User: The target is the IrrE N-terminal-like domain-containing protein from Bacillaceae.

Target sequence: MYSFTMLEDYVKRVYSYLSIDDPIDIDMELISYKLGIRLKYWDEGSEASYFRGNFYIYLNERLPIQEQWQEFGHELCHVLTHEGHQSFMPNEFLKYQEIKAENFALHFCVPTFMLLNYEIANYYNIKDGIPFVAKTFNVTEEFAKKRLIHFRNQLNQAKSDEEHRRYMESLYPKAPPYSKETNAILNKLSILIEKKGVKQ

Starting minibinder: NSSGNKKPMTPAQEKALEDLLEEHFVLKLKLRRARAASSPAAPSLAASAERVREAIFRFLEENGLEGYNDDVEEELQ

All structures and outcomes here are computed predictions, not laboratory measurements.

How does the first trial, Leu21→Lys in the binder's first helix, fare?

Expert: It ranks far lower than the starting design. Leu21 rests against the target's Arg52, whereas with lysine the binder cannot be placed reliably. Repulsion between positive charges is plausible, though there is no dependable structure to confirm it. Leucine stays.

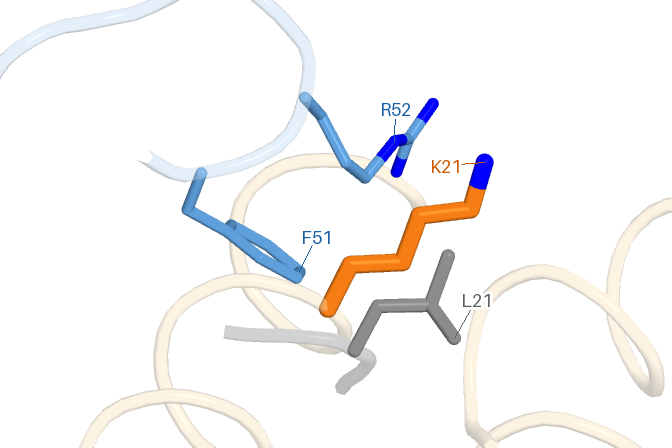
Leu21→Lys near target Phe51 and Arg52, with the old side chain gray, the new one orange and target residues blue. Throughout, dashed lines are the polar contacts of just the one model drawn; the text follows the consensus of the predictions, so the two can differ.

User: What about Val26→Thr, further along that helix?

Expert: This scores above the start and becomes the incumbent. Threonine is about the size of valine and keeps its contact with the target's Trp42 and Tyr58, while its hydroxyl adds a hydrogen bond to Tyr58. Nearby, binder Leu21 now meets target Phe51, and binder Glu22 gains a salt bridge to Arg38 and a hydrogen bond to Tyr56. Adding a polar partner without adding bulk probably helps seat the helix.

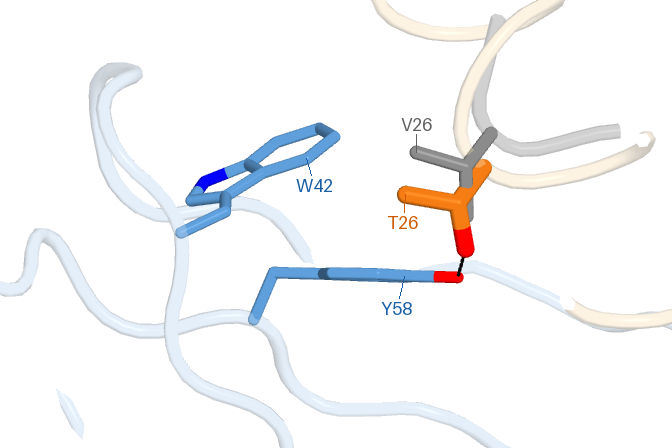
Val26→Thr beside target Trp42 and Tyr58.

User: And Phe25→His, next door?

Expert: The design ranks higher, so His25 is carried forward with Thr26. Phenylalanine lies against Ser49 and Phe51 on a target strand. Histidine keeps a ring against Phe51 and forms a hydrogen bond to Ser49, which seems a better match for this partly polar surface.

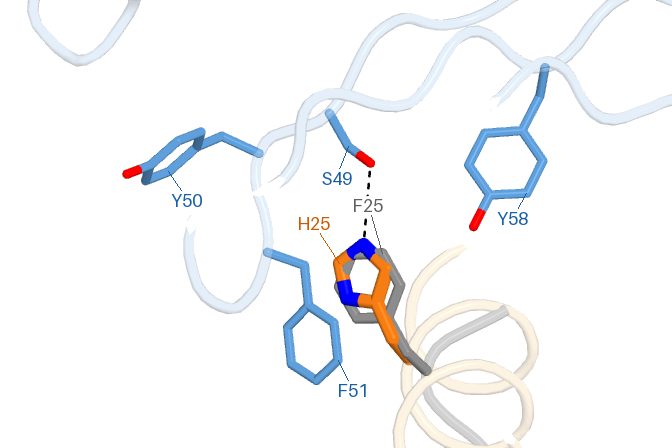
Phe25→His with target Ser49, Tyr50, Phe51 and Tyr58.

User: What does Leu21→Lys do in this new background?

Expert: It scores below the incumbent. Leucine here lies against the target's Phe51 and Arg52; lysine gives up that packing and brings its positive charge close to Arg52. This supports repulsion as a reason for the earlier result, and Leu21 remains.

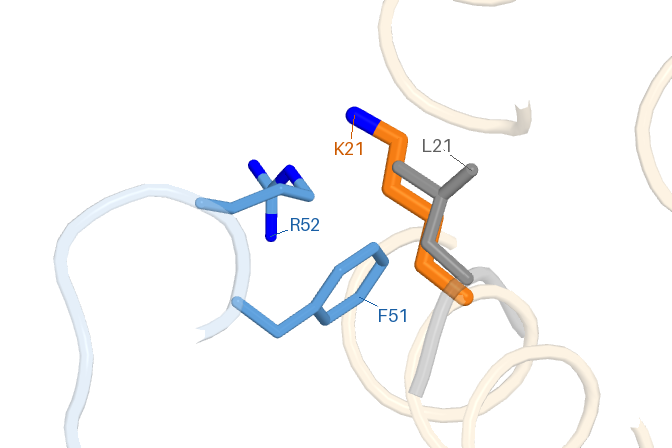
Leu21→Lys next to target Phe51 and Arg52.

User: How does Thr26→Phe compare?

Expert: It ranks much lower, and threonine is kept. Phenylalanine still contacts the target's Trp42 and Tyr58, but cannot make the hydrogen bond to Tyr58. That loss probably contributes, and the large ring may also fit poorly where a compact side chain sat.

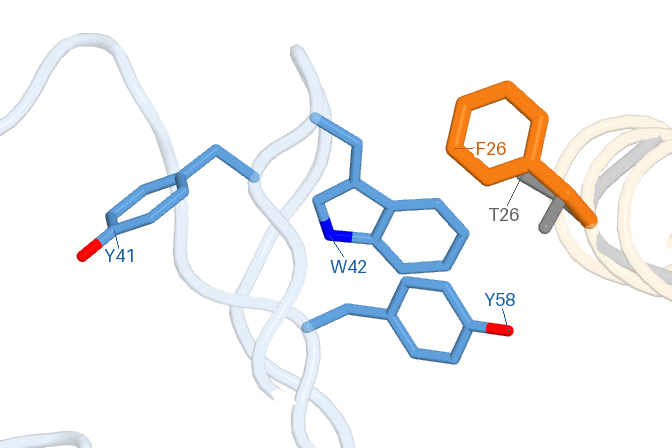
Thr26→Phe among target Tyr41, Trp42 and Tyr58.

User: Suppose Glu18→Arg and His25→Asn, both in the first helix, come together?

Expert: The pair scores far below the incumbent and is dropped. Glu18 forms salt bridges with the target's Arg38 and Arg52, while arginine puts a like charge beside Arg38. Asn25 still touches target Phe51 but lacks the hydrogen bond to Ser49. The binder also shifts, and its Arg33 loses contact with target Trp42. Either replacement could be harmful, and this trial cannot separate them.

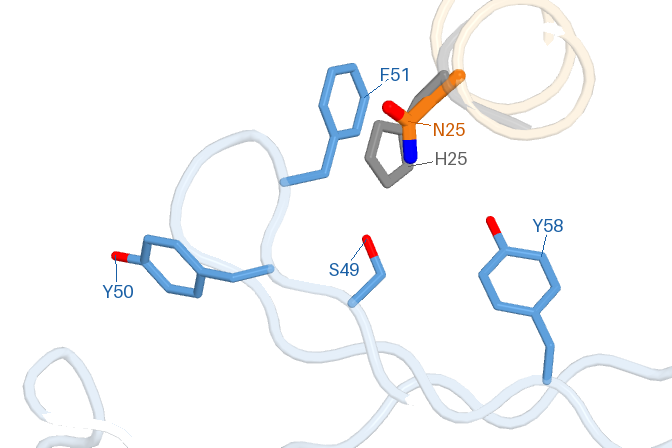
His25→Asn with target Ser49, Tyr50, Phe51 and Tyr58.

User: What happens with Glu18→Asp alone?

Expert: It ranks higher, and Asp18 joins the incumbent. Both acids form salt bridges with the target's Arg38 and Arg52, so the contacts do not explain the gain. Aspartate is one carbon shorter and may give up less flexibility on binding, but that is conjecture.

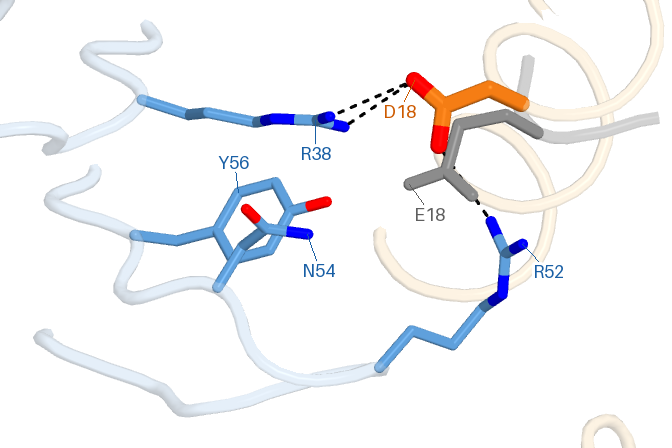
Glu18→Asp near target Arg38, Arg52, Asn54 and Tyr56.

User: And Asp18→Tyr?

Expert: That replacement ranks far lower. Tyrosine lies against the target's Arg38, Phe51 and Arg52 and makes hydrogen bonds to Arg38, Asn54 and Tyr56. However, the aspartate's salt bridges are gone, and binder Glu22 no longer rests on target Lys40. Charge pairing appears to matter more here than broad contact, and Asp18 stays.

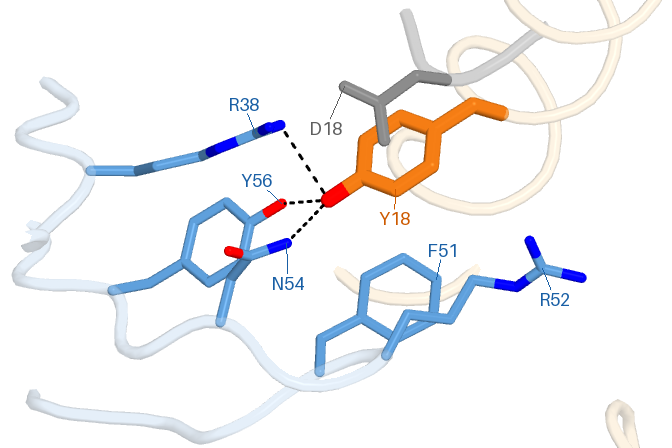
Asp18→Tyr among target Arg38, Phe51, Arg52, Asn54 and Tyr56.

User: How about Asp18→Ala with Ser44→Ala, in the binder's second helix?

Expert: Together they score far below the incumbent, and neither is kept. Ala18 only grazes the target's Arg52 and cannot form the salt bridges to it and Arg38. Binder position 44 has no lasting contact with the target before or after. The missing charge is the likelier cause, although an effect within the second helix cannot be excluded.

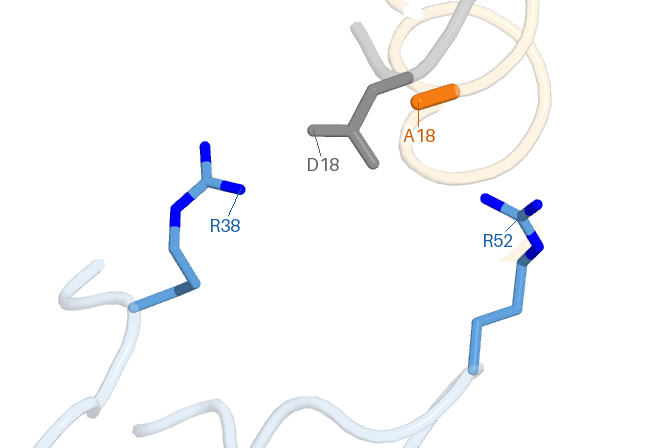
Asp18→Ala facing target Arg38 and Arg52.

User: What of Asp18→Ser with Pro40→Ser, in a binder loop?

Expert: This design ranks lower, leaving the incumbent unchanged. Ser18 trades the salt bridges for a faint contact with target Arg52, and binder Glu22 stops packing against target Lys40. Neither proline nor serine in the loop engages the target consistently. The lost acid again looks responsible, but with different accompanying replacements, the milder drop does not show that serine is preferable to alanine.

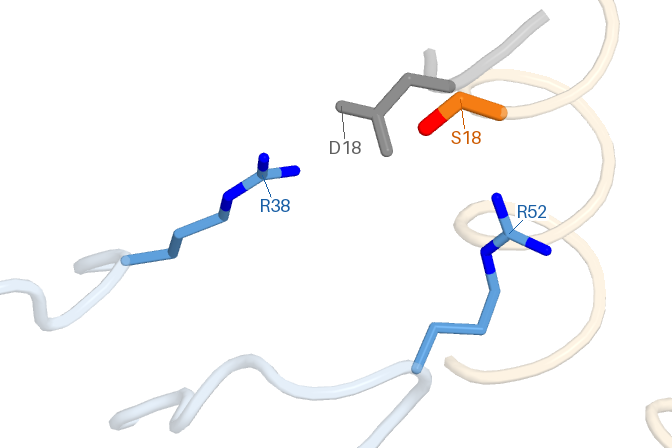
Asp18→Ser facing target Arg38 and Arg52.

User: Back in the first helix, how does Arg33→Ser do?

Expert: It scores below the incumbent, so arginine stays. Arg33 stretches along the target's Trp42, Glu44 and Gly45, donates a hydrogen bond to the Gly45 backbone and forms a salt bridge with Glu47. Serine scarcely reaches Glu44. This acidic loop and the adjoining strand seem to suit a long, positively charged side chain.

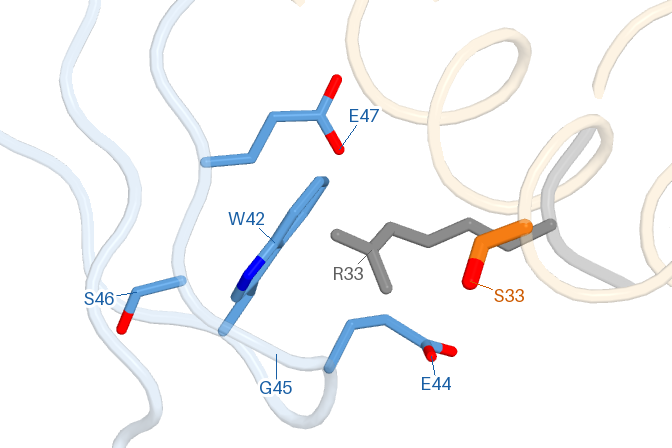
Arg33→Ser beside target Trp42, Glu44, Gly45, Ser46 and Glu47.

User: What is the outcome for His25→Met?

Expert: It ranks much lower and is set aside. Methionine keeps contact with the target's Phe51 and extends to Tyr56 and Tyr58, but loses the hydrogen bond to Ser49. Packing also disappears between binder Glu22 and target Lys40, and between binder Arg33 and target Trp42. Wider hydrophobic contact apparently does not compensate for losing the polar ring.

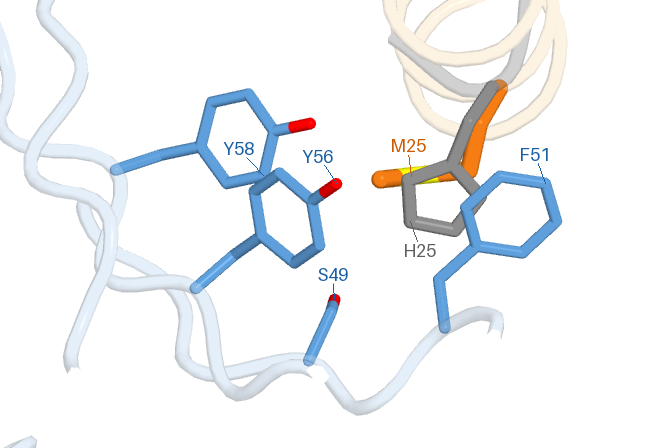
His25→Met among target Ser49, Phe51, Tyr56 and Tyr58.

User: And His25→Gly?

Expert: Glycine ranks lower, so His25 remains. Without a side chain, the position loses its hydrogen bond to target Ser49 and only brushes Phe51, which binder Leu21 also leaves. Binder Arg33 gains a salt bridge with target Glu44 but loses its packing there and its hydrogen bond to the Gly45 backbone. Glycine may loosen the helix too. The contacts do not clearly explain why it costs less than methionine.

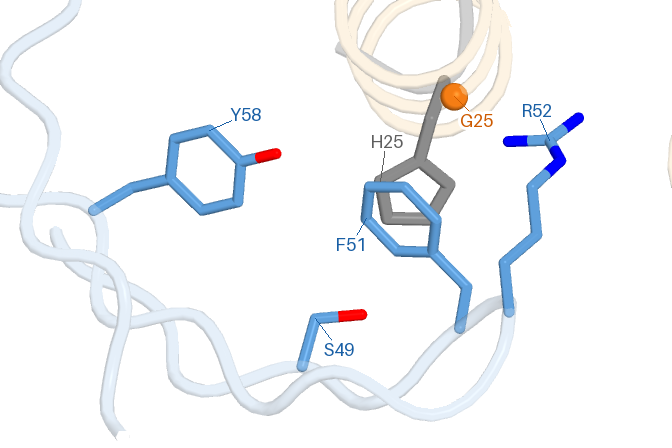
His25→Gly with target Ser49, Phe51, Arg52 and Tyr58.

User: Where does Asp18→Trp land?

Expert: It scores far below the incumbent and is not kept. Tryptophan lies against the target's Arg38, Arg52 and Asn54, but has no charge to maintain the aspartate's salt bridges. Aromatic rings can stack favorably on arginine, yet here, as with tyrosine, a ring seems a poor substitute for an acid.

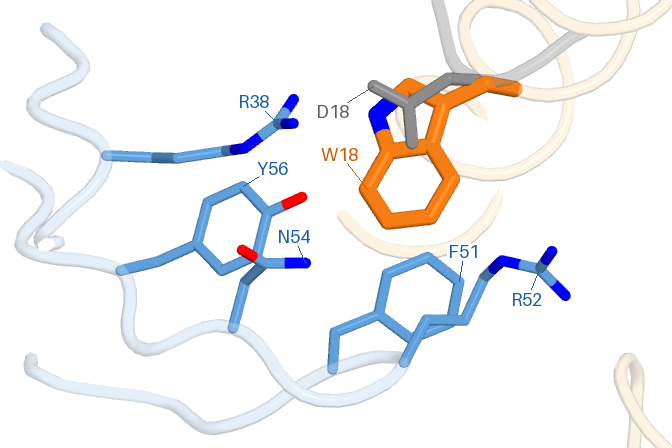
Asp18→Trp among target Arg38, Phe51, Arg52, Asn54 and Tyr56.

User: What about Glu75→Asp and Leu76→Met, in the binder's third helix?

Expert: The pair ranks higher and becomes the incumbent. Asp75 preserves the glutamate's packing and salt bridge with target Arg52 and adds contact with Phe51. Binder position 76 makes no persistent target contact as either leucine or methionine. The shorter acid may fit more snugly, or methionine may adjust the binder's own packing, so neither can take the credit alone.

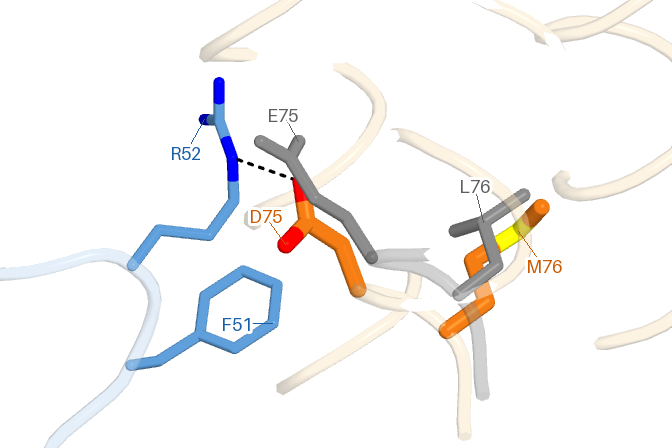
Glu75→Asp and Leu76→Met, shown with target Phe51 and Arg52.

User: Which design is best overall?

Expert: The one carrying Glu18→Asp, Phe25→His, Val26→Thr, Glu75→Asp and Leu76→Met. It ranks far higher than the start, and its interface is predicted with confidence.

Final sequence: NSSGNKKPMTPAQEKALDDLLEEHHTLKLKLRRARAASSPAAPSLAASAERVREAIFRFLEENGLEGYNDDVEEDMQ

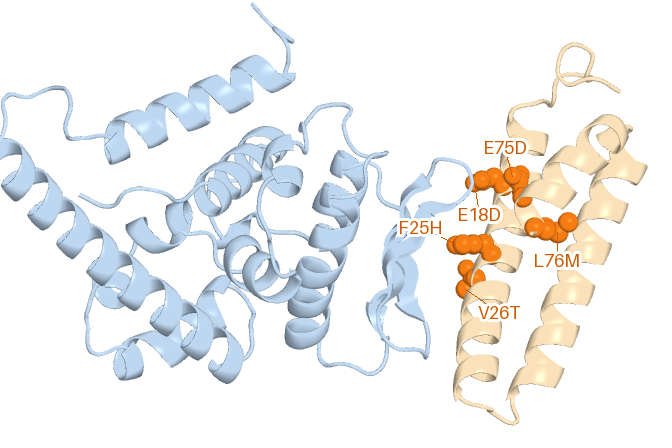
The whole final complex, with the target pale blue, the binder pale orange and side chains that differ from the start as orange spheres.

User: So what does this target want from a binder?

Expert: The predictions favor a helix that matches the target's changing surface, with acids at its basic patch, fitted side chains over its aromatic middle, and bases at its acidic loop.

At the basic patch, binder position 18 does best with an acid, preferably aspartate, paired with target Arg38 and Arg52. Binder Glu22 pairs with Arg38 and Lys40 and hydrogen-bonds to Tyr56, while Asp75 reaches Arg52 and Phe51 from the third helix.

In the middle, the favored binder residues are Leu21 against target Phe51 and Arg52, His25 bonded to Ser49, and Thr26 bonded to Tyr58. His25 and Thr26 combine those hydrogen bonds with packing against aromatic rings, and binder Leu29 also covers target Trp42 and Tyr58.

At the acidic end, the predictions favor the binder's long, positive Arg33 reaching target Gly45 and Glu47. Binder Lys30 and Arg32 pair with target Asp43 and Glu47 respectively. Binder positions 22, 29, 30 and 32 are never varied, so their roles rest on modelled contacts alone.

The predictions disfavor lysine at binder position 21, losing the acid at 18, giving up the hydrogen bond at 25, a bulky ring at 26 and shortening 33 to serine. In these trials, extra contact does not make up for a lost salt bridge or hydrogen bond.